# A helical minibinder against ribosomal protein uS8m

The target was uS8m, a protein of the small mitochondrial ribosomal subunit, from Pezizomycotina fungi. Its binding site combined a helix near the N-terminus, neighboring strands and a proline-rich loop leading into another helix. The binder was an 82-residue helical miniprotein.

Target sequence: MGIQQITNMCSHLQNASRARLGLTSLPNTKYNLALALALHRAGFISSITRGGPHPPTPEALMTYEPEPVTSANVATRRLWVGLKYWNEEPVLKELKPISKPSRLVTASLEQLNRVARGFPAGYMKGLQLGECLFVNTDRGVLEVREAVERKVGGLVLCKVK

Starting binder: DKVLEKMLKDFSEYEDAAIDVGIKKGVSYKRIYELLKMAFEMFIHAYAGDNDKKFLKFAKKEKDVLKRLDKRLKKLEKEAEQ

This is the structural model for those sequences.
């Protein structure tokens, strides 16, 4: 269930940002975590924690701490991300999936380098100022400029601005 | 929407209980507000699940809920200073 998770994550995060939520959750999967970590490194989100799908009791709220994931709770655990705002506008404005279940888009190192420099390559337009591209590589999920620096290509997940 | 109305009613009851606990424990009113804001955002996800249409609809209520909560907590703080 690889790429549908990414498509769903993009739609959900964009919706949460447009609604100006401070905190939102995602299914607790390795793929969602990898992309969330890349978004965090790029500065688009403020925090990543794991927690349950339900709010704590009123008594527990006052000392609330994220719970560790256990084998008994894995299916019910959620990945919680903090959203960022600057001058009351979302830092995470738009997430556009590039690869979809109907069409996977892979890119060579050369293609990624062209896109990062603002030139089209294959099915991809060049990046505009302020845009980031996230790629699933053998080295993990990386922003395109890091992927070029580390000399890897991979499956193009989404464009974010 | 019956699910939205249930969420808002359930949060109202939760809010009452949480404020009482927070005051008894000496938690600041500003902190109680921040914790209840976080809790309401968890309520949205719990009641909407993975349904995008419900999520958007429920999330639109946050501004009004937080405005009412802020007003309530400021009133309680002022009364406690008397």
């Amino acid at each position: 269930m690889g790429i549908q998770q990414i498509t769903n994550m993009c739609s959900h995060l964009q919706n949460a940002s447009r609604a100006r939520l401070g905190l939102t959750s995602l299914p607790n999967t390795k793929y969602n975590l990898a992309l969330a970590l890349a978004l965090h490194r790029a500065g688009f989100i403020s925090s990543i924690t794991r927690g349950g799908p339900h709010p704590p009791t009123p008594e527990a709220l006052m000392t609330y701490e994220p719970e560790p994931v256990t084998s008994a709770n894995v299916a019910t655990r959620r990945l919680w991300v903090g959203l960022k705002y600057w001058n009351e506008e979302p830092v995470l404005k738009e997430l556009k999936p590039i690869s979809k279940p109907s069409r996977l888009v892979t890119a060579s190192l050369e293609q990624l380098n062209r896109v990062a420099r603002g030139f089209p390559a294959g099915y991809m337009k060049g990046l505009q100022l302020g845009e980031c591209l996230f790629v699933n590589t053998d080295r993990g999920v990386l922003e395109v400029r890091e992927a070029v620096e580390r000399k890897v290509g991979g499956l193009v997940l989404c464009k974010v601005k | 929407d019956k699910v939205l109305e249930k969420m808002l009613k359930d949060f109202s009851e939760y809010e009452d209980a949480a404020i009482d606990v927070g005051i008894k424990k000496g938690v600041s009113y500003k902190r109680i507000y921040e914790l209840l804001k976080m809790a309401f955002e968890m309520f949205i996800h719990a009641y909407a699940g993975d349904n995008d249409k419900k999520f958007l609809k429920f999330a639109k209520k946050e501004k009004d809920v937080l405005k009412r909560l802020d007003k309530r907590l400021k009133k309680l703080e002022k009364e406690a200073e008397q």

All structures and outcomes here were computed, and none was checked by experiment. Each variant was built on the reference, meaning the best design up to that point, and compared with it.

In the starting model, binder helix 1 lay along target P56 to L61. Helix 2 ran from target L61 and M62 across to the strands carrying T24, S25 and W80. The following binder loop reached target R78, and helix 3 faced target H12, N15, A16 and L21.

## The proline-rich loop and the patch around target L21

The first swap was Y14I, in binder helix 1. The tyrosine had hydrogen-bonded to the backbone of target P56 and rested against P56, T57, P58 and L61. The variant ranked lower and was set aside. Isoleucine retained only the contact with P58. A short, branched side chain offers neither a hydroxyl nor a flat face for proline rings to lie on, which probably explained the loss.

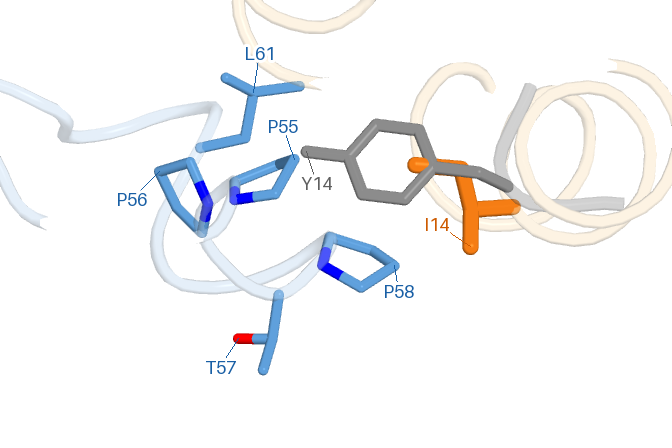
Y14I beside target P55, P56, T57, P58 and L61, with the old side chain in gray, the new one in orange and target residues in blue. Only one of the repeated predictions is pictured each time, with dashes for its possible hydrogen bonds; the discussion ignores those that don't recur across predictions.

F55Y added a hydroxyl to a helix 3 ring that had sat against target H12, N15, A16 and L21. The modelled interface deteriorated sharply. Tyrosine still touched H12 and L21 and made a hydrogen bond to target T24, while binder H45 gained one to target S25, but the contacts with N15 and A16 disappeared. The ring seemed to have shifted to accommodate its polar tip, and the extra hydrogen bonds did not make up for the lost fit.

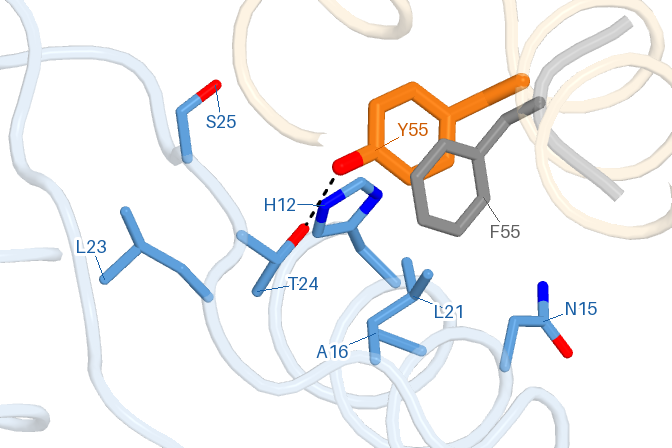
F55Y among target H12, N15, A16, L21, L23, T24 and S25.

A17L enlarged a helix 1 alanine that touched target P58. The swap was predicted to be neutral, so the reference stood. Leucine touched the same proline and nothing new, suggesting that there was room here but little further surface to cover.

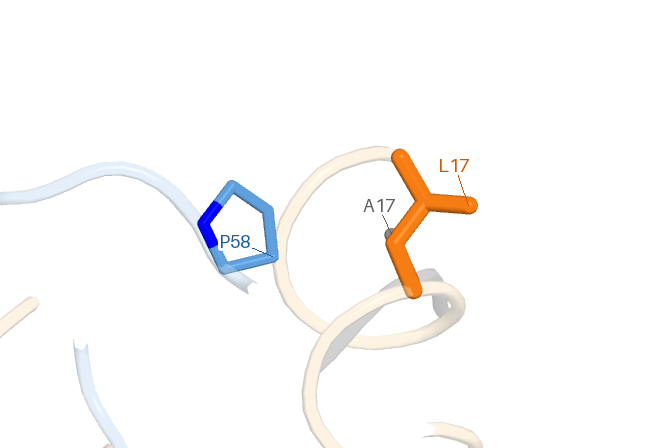
A17L next to target P58.

## Target R78 and the surroundings of L21

D50Q replaced the aspartate in the binder loop that formed a salt bridge with target R78. This variant was far inferior by the score. Glutamine held no stable contact with the target. Although its amide can accept hydrogen bonds, it lacks the negative charge that attracts arginine, and that attraction had probably anchored the loop.

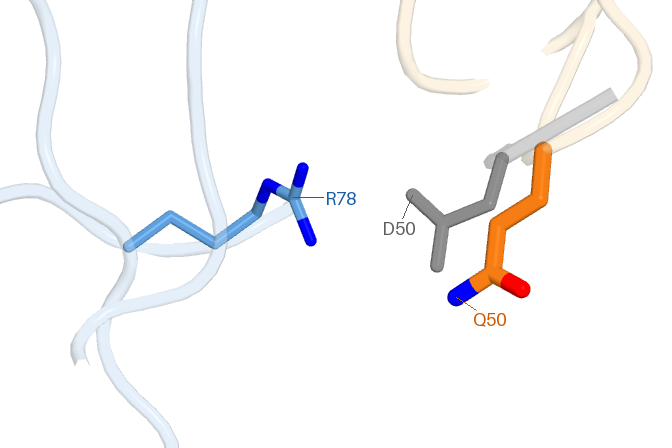
D50Q near target R78.

F55K put a lysine in place of the phenylalanine lying on target H12, N15, A16 and L21. It was predicted to be strongly deleterious. The binder could no longer be placed reliably, so there were no new contacts to interpret. Taken with the tyrosine variant, the result suggested that this patch suited a wholly nonpolar ring and coped poorly with a polar or charged tip.

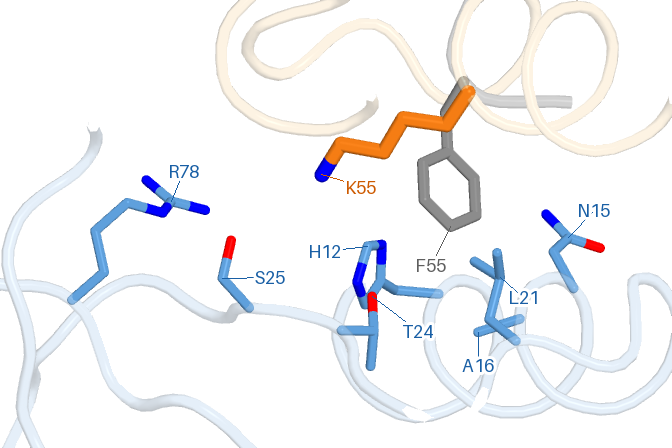
F55K with target H12, N15, A16, L21, T24, S25 and R78.

I44H changed a helix 2 isoleucine that only grazed target L21. The variant ranked much lower, and its position on the target was uncertain. So faint a contact did not explain the size of the drop. The isoleucine may have supported the binder's own helix packing, a job for which a polar ring is less suited.

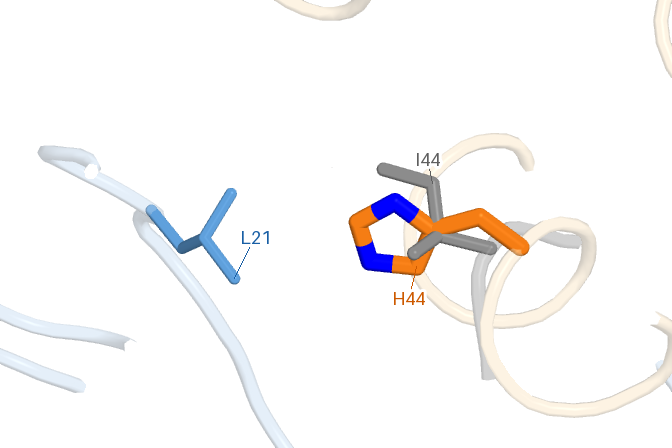
I44H near target L21.

A59H introduced a ring on helix 3 where alanine had lain against target L21. The swap was predicted to be very harmful, and no dependable model of the complex emerged. One plausible reading was that the helix approached the target too closely here to admit a much larger side chain.

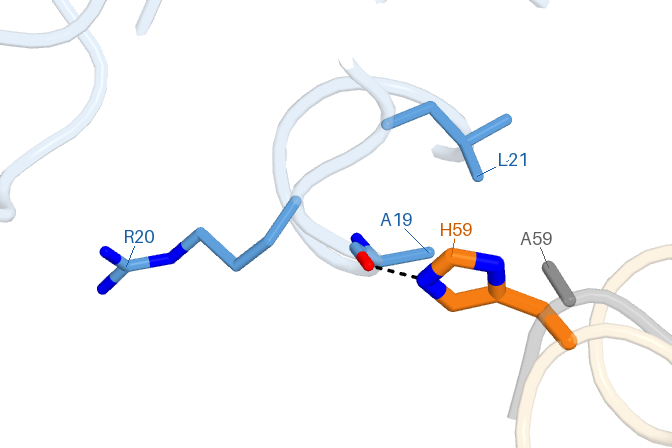
A59H beside target A19, R20 and L21.

E41Q exchanged an acid for an amide in helix 2. The glutamate had rested on target L21 and hydrogen-bonded to the backbone of G22 and L23. The modelled interface deteriorated severely, leaving no trustworthy binding geometry. Since the two side chains are almost the same size, the likely cause was chemical: a carboxylate accepts hydrogen bonds from backbone NH groups through both oxygens, whereas glutamine turns one of those acceptors into a donor and loses the charge.

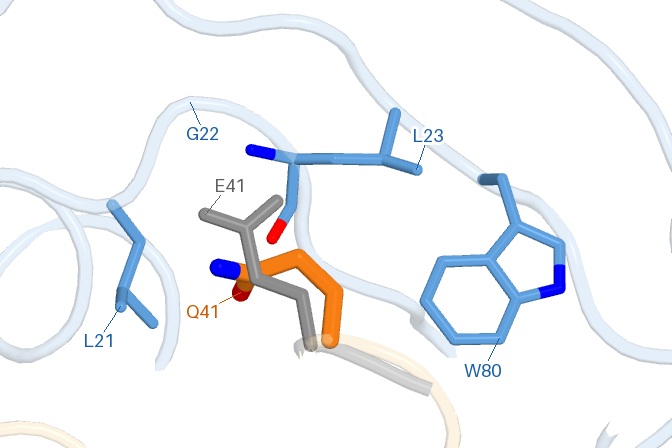
E41Q with target L21, G22, L23 and W80.

L56N altered the helix 3 leucine that touched target N15. It was predicted to be harmless but brought no gain, and the starting design remained the reference. Asparagine only brushed N15, so the leucine's contact had apparently contributed little, unlike those of its neighbor F55.

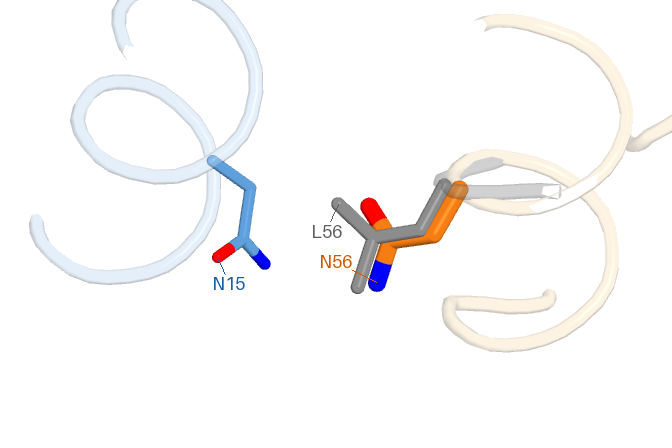
L56N next to target N15.

## The stretch from target P55 to Y64

Y14M/V21S/M38I changed three binder residues together. Y14 had covered target P56, T57, P58 and L61 and bonded to the P56 backbone, V21 had touched target E59, and M38 had lain on target Y64. The combination ranked far below the reference.

M14 kept T57, P58 and L61 but lost P56 and its hydrogen bond. S21 made only glancing contact with P58, E59 and M62, as did I38 with L23 and Y64. Binder K25 gained a hydrogen bond to the E59 backbone. Looser packing at all three positions was a likely cause, though no single swap could be blamed.

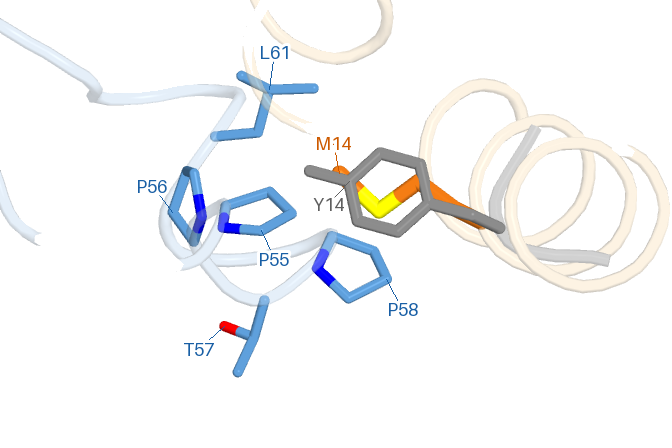
Y14M, one of this variant's swaps, beside target P55, P56, T57, P58 and L61.

I32A/M42L/F55G involved helices 2 and 3. Binder I32 had touched target M62, M42 had reached target P55, Y64 and W80, and F55 had covered target H12, N15, A16 and L21. The variant was much inferior by the score, and the prediction failed to settle on a credible complex. Removing the F55 ring fitted the earlier results at that position, but trimming I32 and branching the side chain at position 42 could also have contributed.

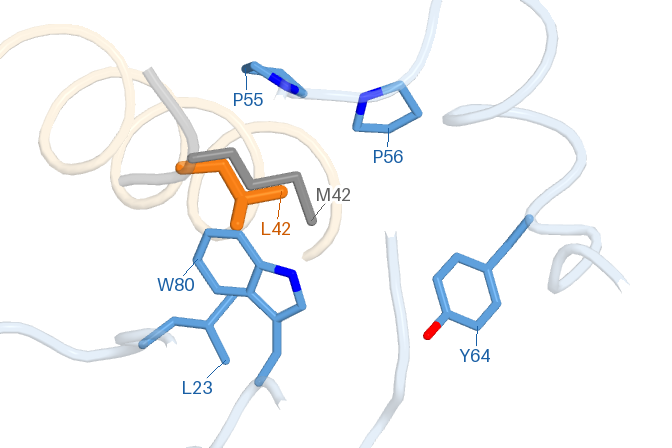
M42L, one of this variant's swaps, with target L23, P55, P56, Y64 and W80.

V21R placed a positive charge on helix 1, where valine had touched target E59. The variant ranked about level with the reference and was not adopted. Arginine lay against E59 without forming a salt bridge. It seemed merely to stand in for the valine's packing, a reminder that nearby opposite charges need not pair.

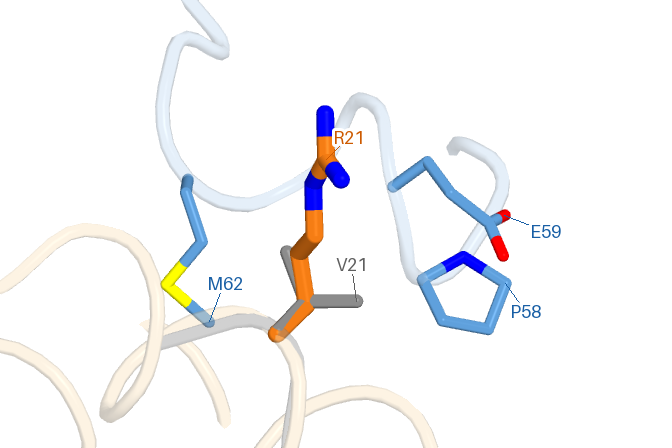
V21R near target P58, E59 and M62.

## The target strands, E59 and the helix carrying H12

H45N shortened a helix 2 residue facing the target strands. The histidine had hydrogen-bonded to target T24 and the S25 backbone, and had packed against T24, S25 and W80. The modelled interface improved, and this variant became the reference. Asparagine preserved both hydrogen bonds and the W80 contact, and added a bond to the S25 side chain. Its compact amide, with both a donor and an acceptor, probably matched these small hydroxyl-bearing residues better than the ring had.

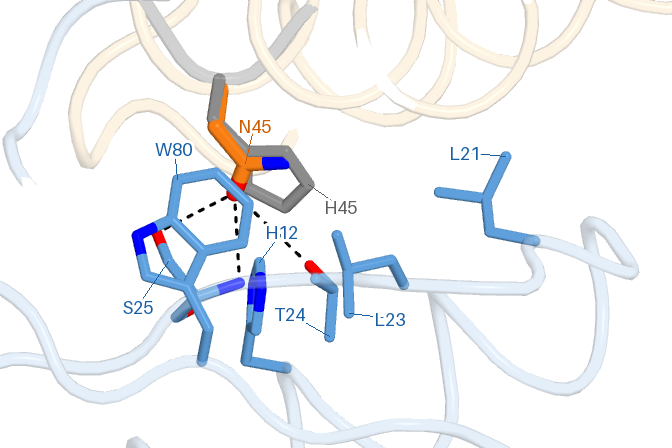
H45N among target H12, L21, L23, T24, S25 and W80.

K24R/F43H/D52E, built on the N45 design, made one swap in each helix. Binder K24 had had no lasting contact with the target, F43 had rested on target P55, and D52 had just skimmed target S11 and N15. The set was predicted to be beneficial, and all three swaps were carried forward.

R24 formed a salt bridge with target E59, and H43 still lay on P55. E52 hydrogen-bonded to target H12 and N15 and packed against H12, while binder I32 lost its contact with target M62. The arginine's broad charged head and the glutamate's extra methylene plausibly brought polar partners within reach, but the gain could be credited only to the set.

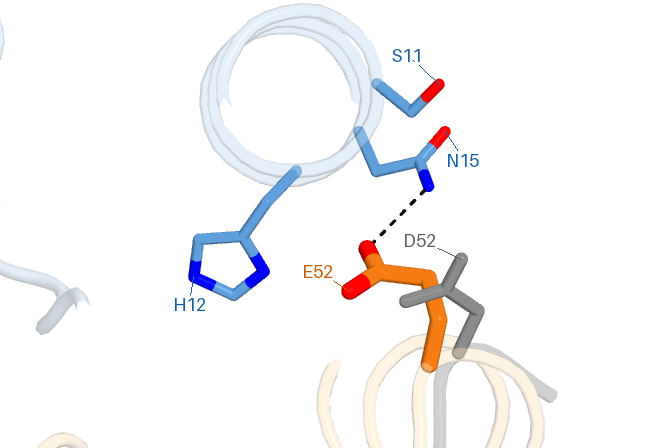
D52E, one of this variant's swaps, beside target S11, H12 and N15.

## Target A19 to L21 and P53 to P55

E62R reversed the charge of a helix 3 residue that had touched target L21. The variant was superior by the score and took over as the reference. Arginine hydrogen-bonded to the backbone of target R20 and packed along R20 and L21. Elsewhere, binder M42 gained contact with target P56 and N45 with target S25, while binder A59 drew back from L21. Arginine can donate a hydrogen bond to a backbone carbonyl, which glutamate cannot, and this probably helped despite the positive charge on target R20.

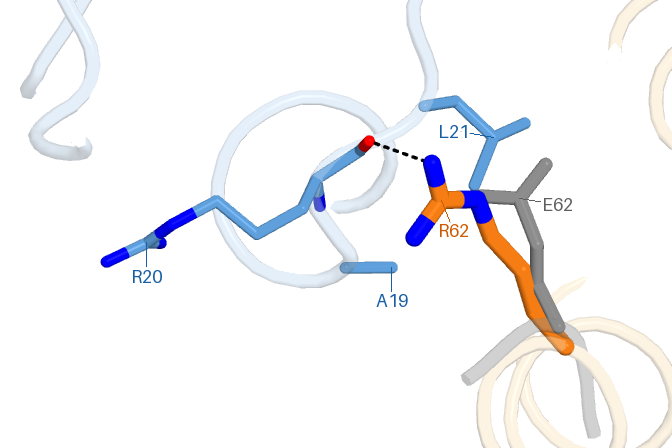
E62R with target A19, R20 and L21.

V21H/A46W/A59L enlarged three small binder side chains. In the current reference, V21 had touched target E59 and M62, A46 had come only lightly against target P53, H54 and P55, and A59 had grazed target A19 and L21. The variant ranked far lower and was discarded.

W46 and L59 packed more fully on those same neighbors, while H21 kept only E59. Binder L36 gained contact with target L61, and R62 bonded to the target A19 backbone. However, the salt bridge from R24 to E59 was lost, as was the packing of Y14 on target P55 and of N45 on target T24. The added bulk may have nudged the binder off its established contacts, although the swaps could not be judged separately.

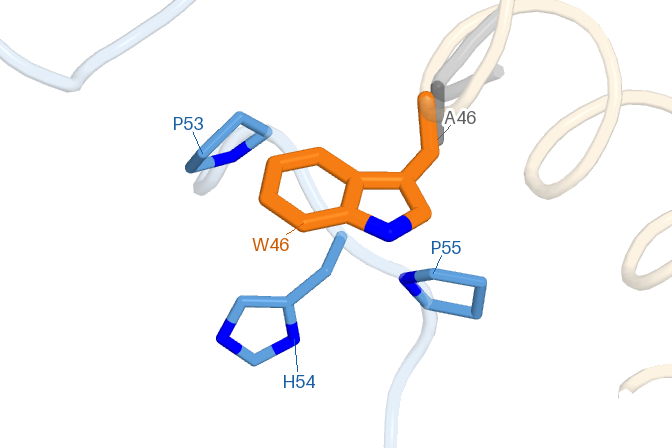
A46W, one of this variant's swaps, against target P53, H54 and P55.

## The whole complex

The best design overall carried K24R/F43H/H45N/D52E/E62R. It ranked far above the starting binder, and its interface was predicted with confidence.

Final binder: DKVLEKMLKDFSEYEDAAIDVGIRKGVSYKRIYELLKMAFEMHINAYAGDNEKKFLKFAKKRKDVLKRLDKRLKKLEKEAEQ

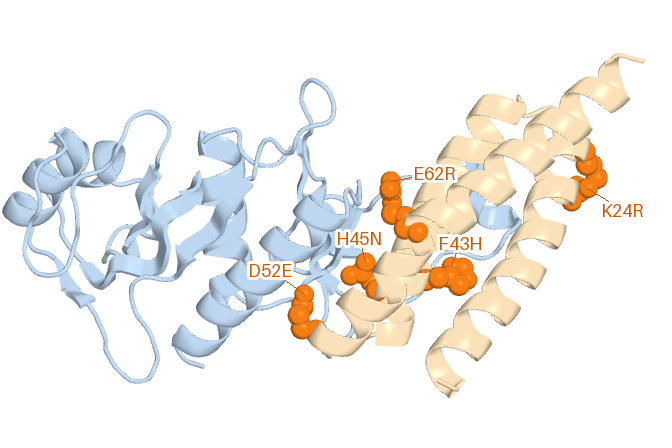
The final complex, with the target in pale blue, the binder in pale orange and the side chains that differ from the start as orange spheres.

## What this target wants from a binder

The predictions favored keeping four binder anchors. These were Y14 along the proline-rich loop, E41 against the backbone of target G22 and L23, D50 paired with target R78, and F55 on the patch around target A16 and L21. Binder L35, M38, A39 and M42 supplied a nonpolar surface between them, covering target P55, L61, M62 and W80 among others, although none was tested alone.

Around that core, the models preferred polar side chains of suitable reach: a small amide at binder position 45 for target T24 and S25, and arginine at 62 for the target R20 backbone. Arginine at 24, bridging to target E59, and glutamate at 52, bonding to target H12 and N15, were favored as a set with H43. Binder positions 17, 21 and 56 each tolerated a single swap without benefit.

The predictions argued against replacing the Y14 ring with an aliphatic chain, neutralizing E41 or D50, adding polarity at F55, putting histidine at 44 or 59, and enlarging several small interface residues at once. Extra contacts were not expected to strengthen binding when they came at the cost of the existing fit.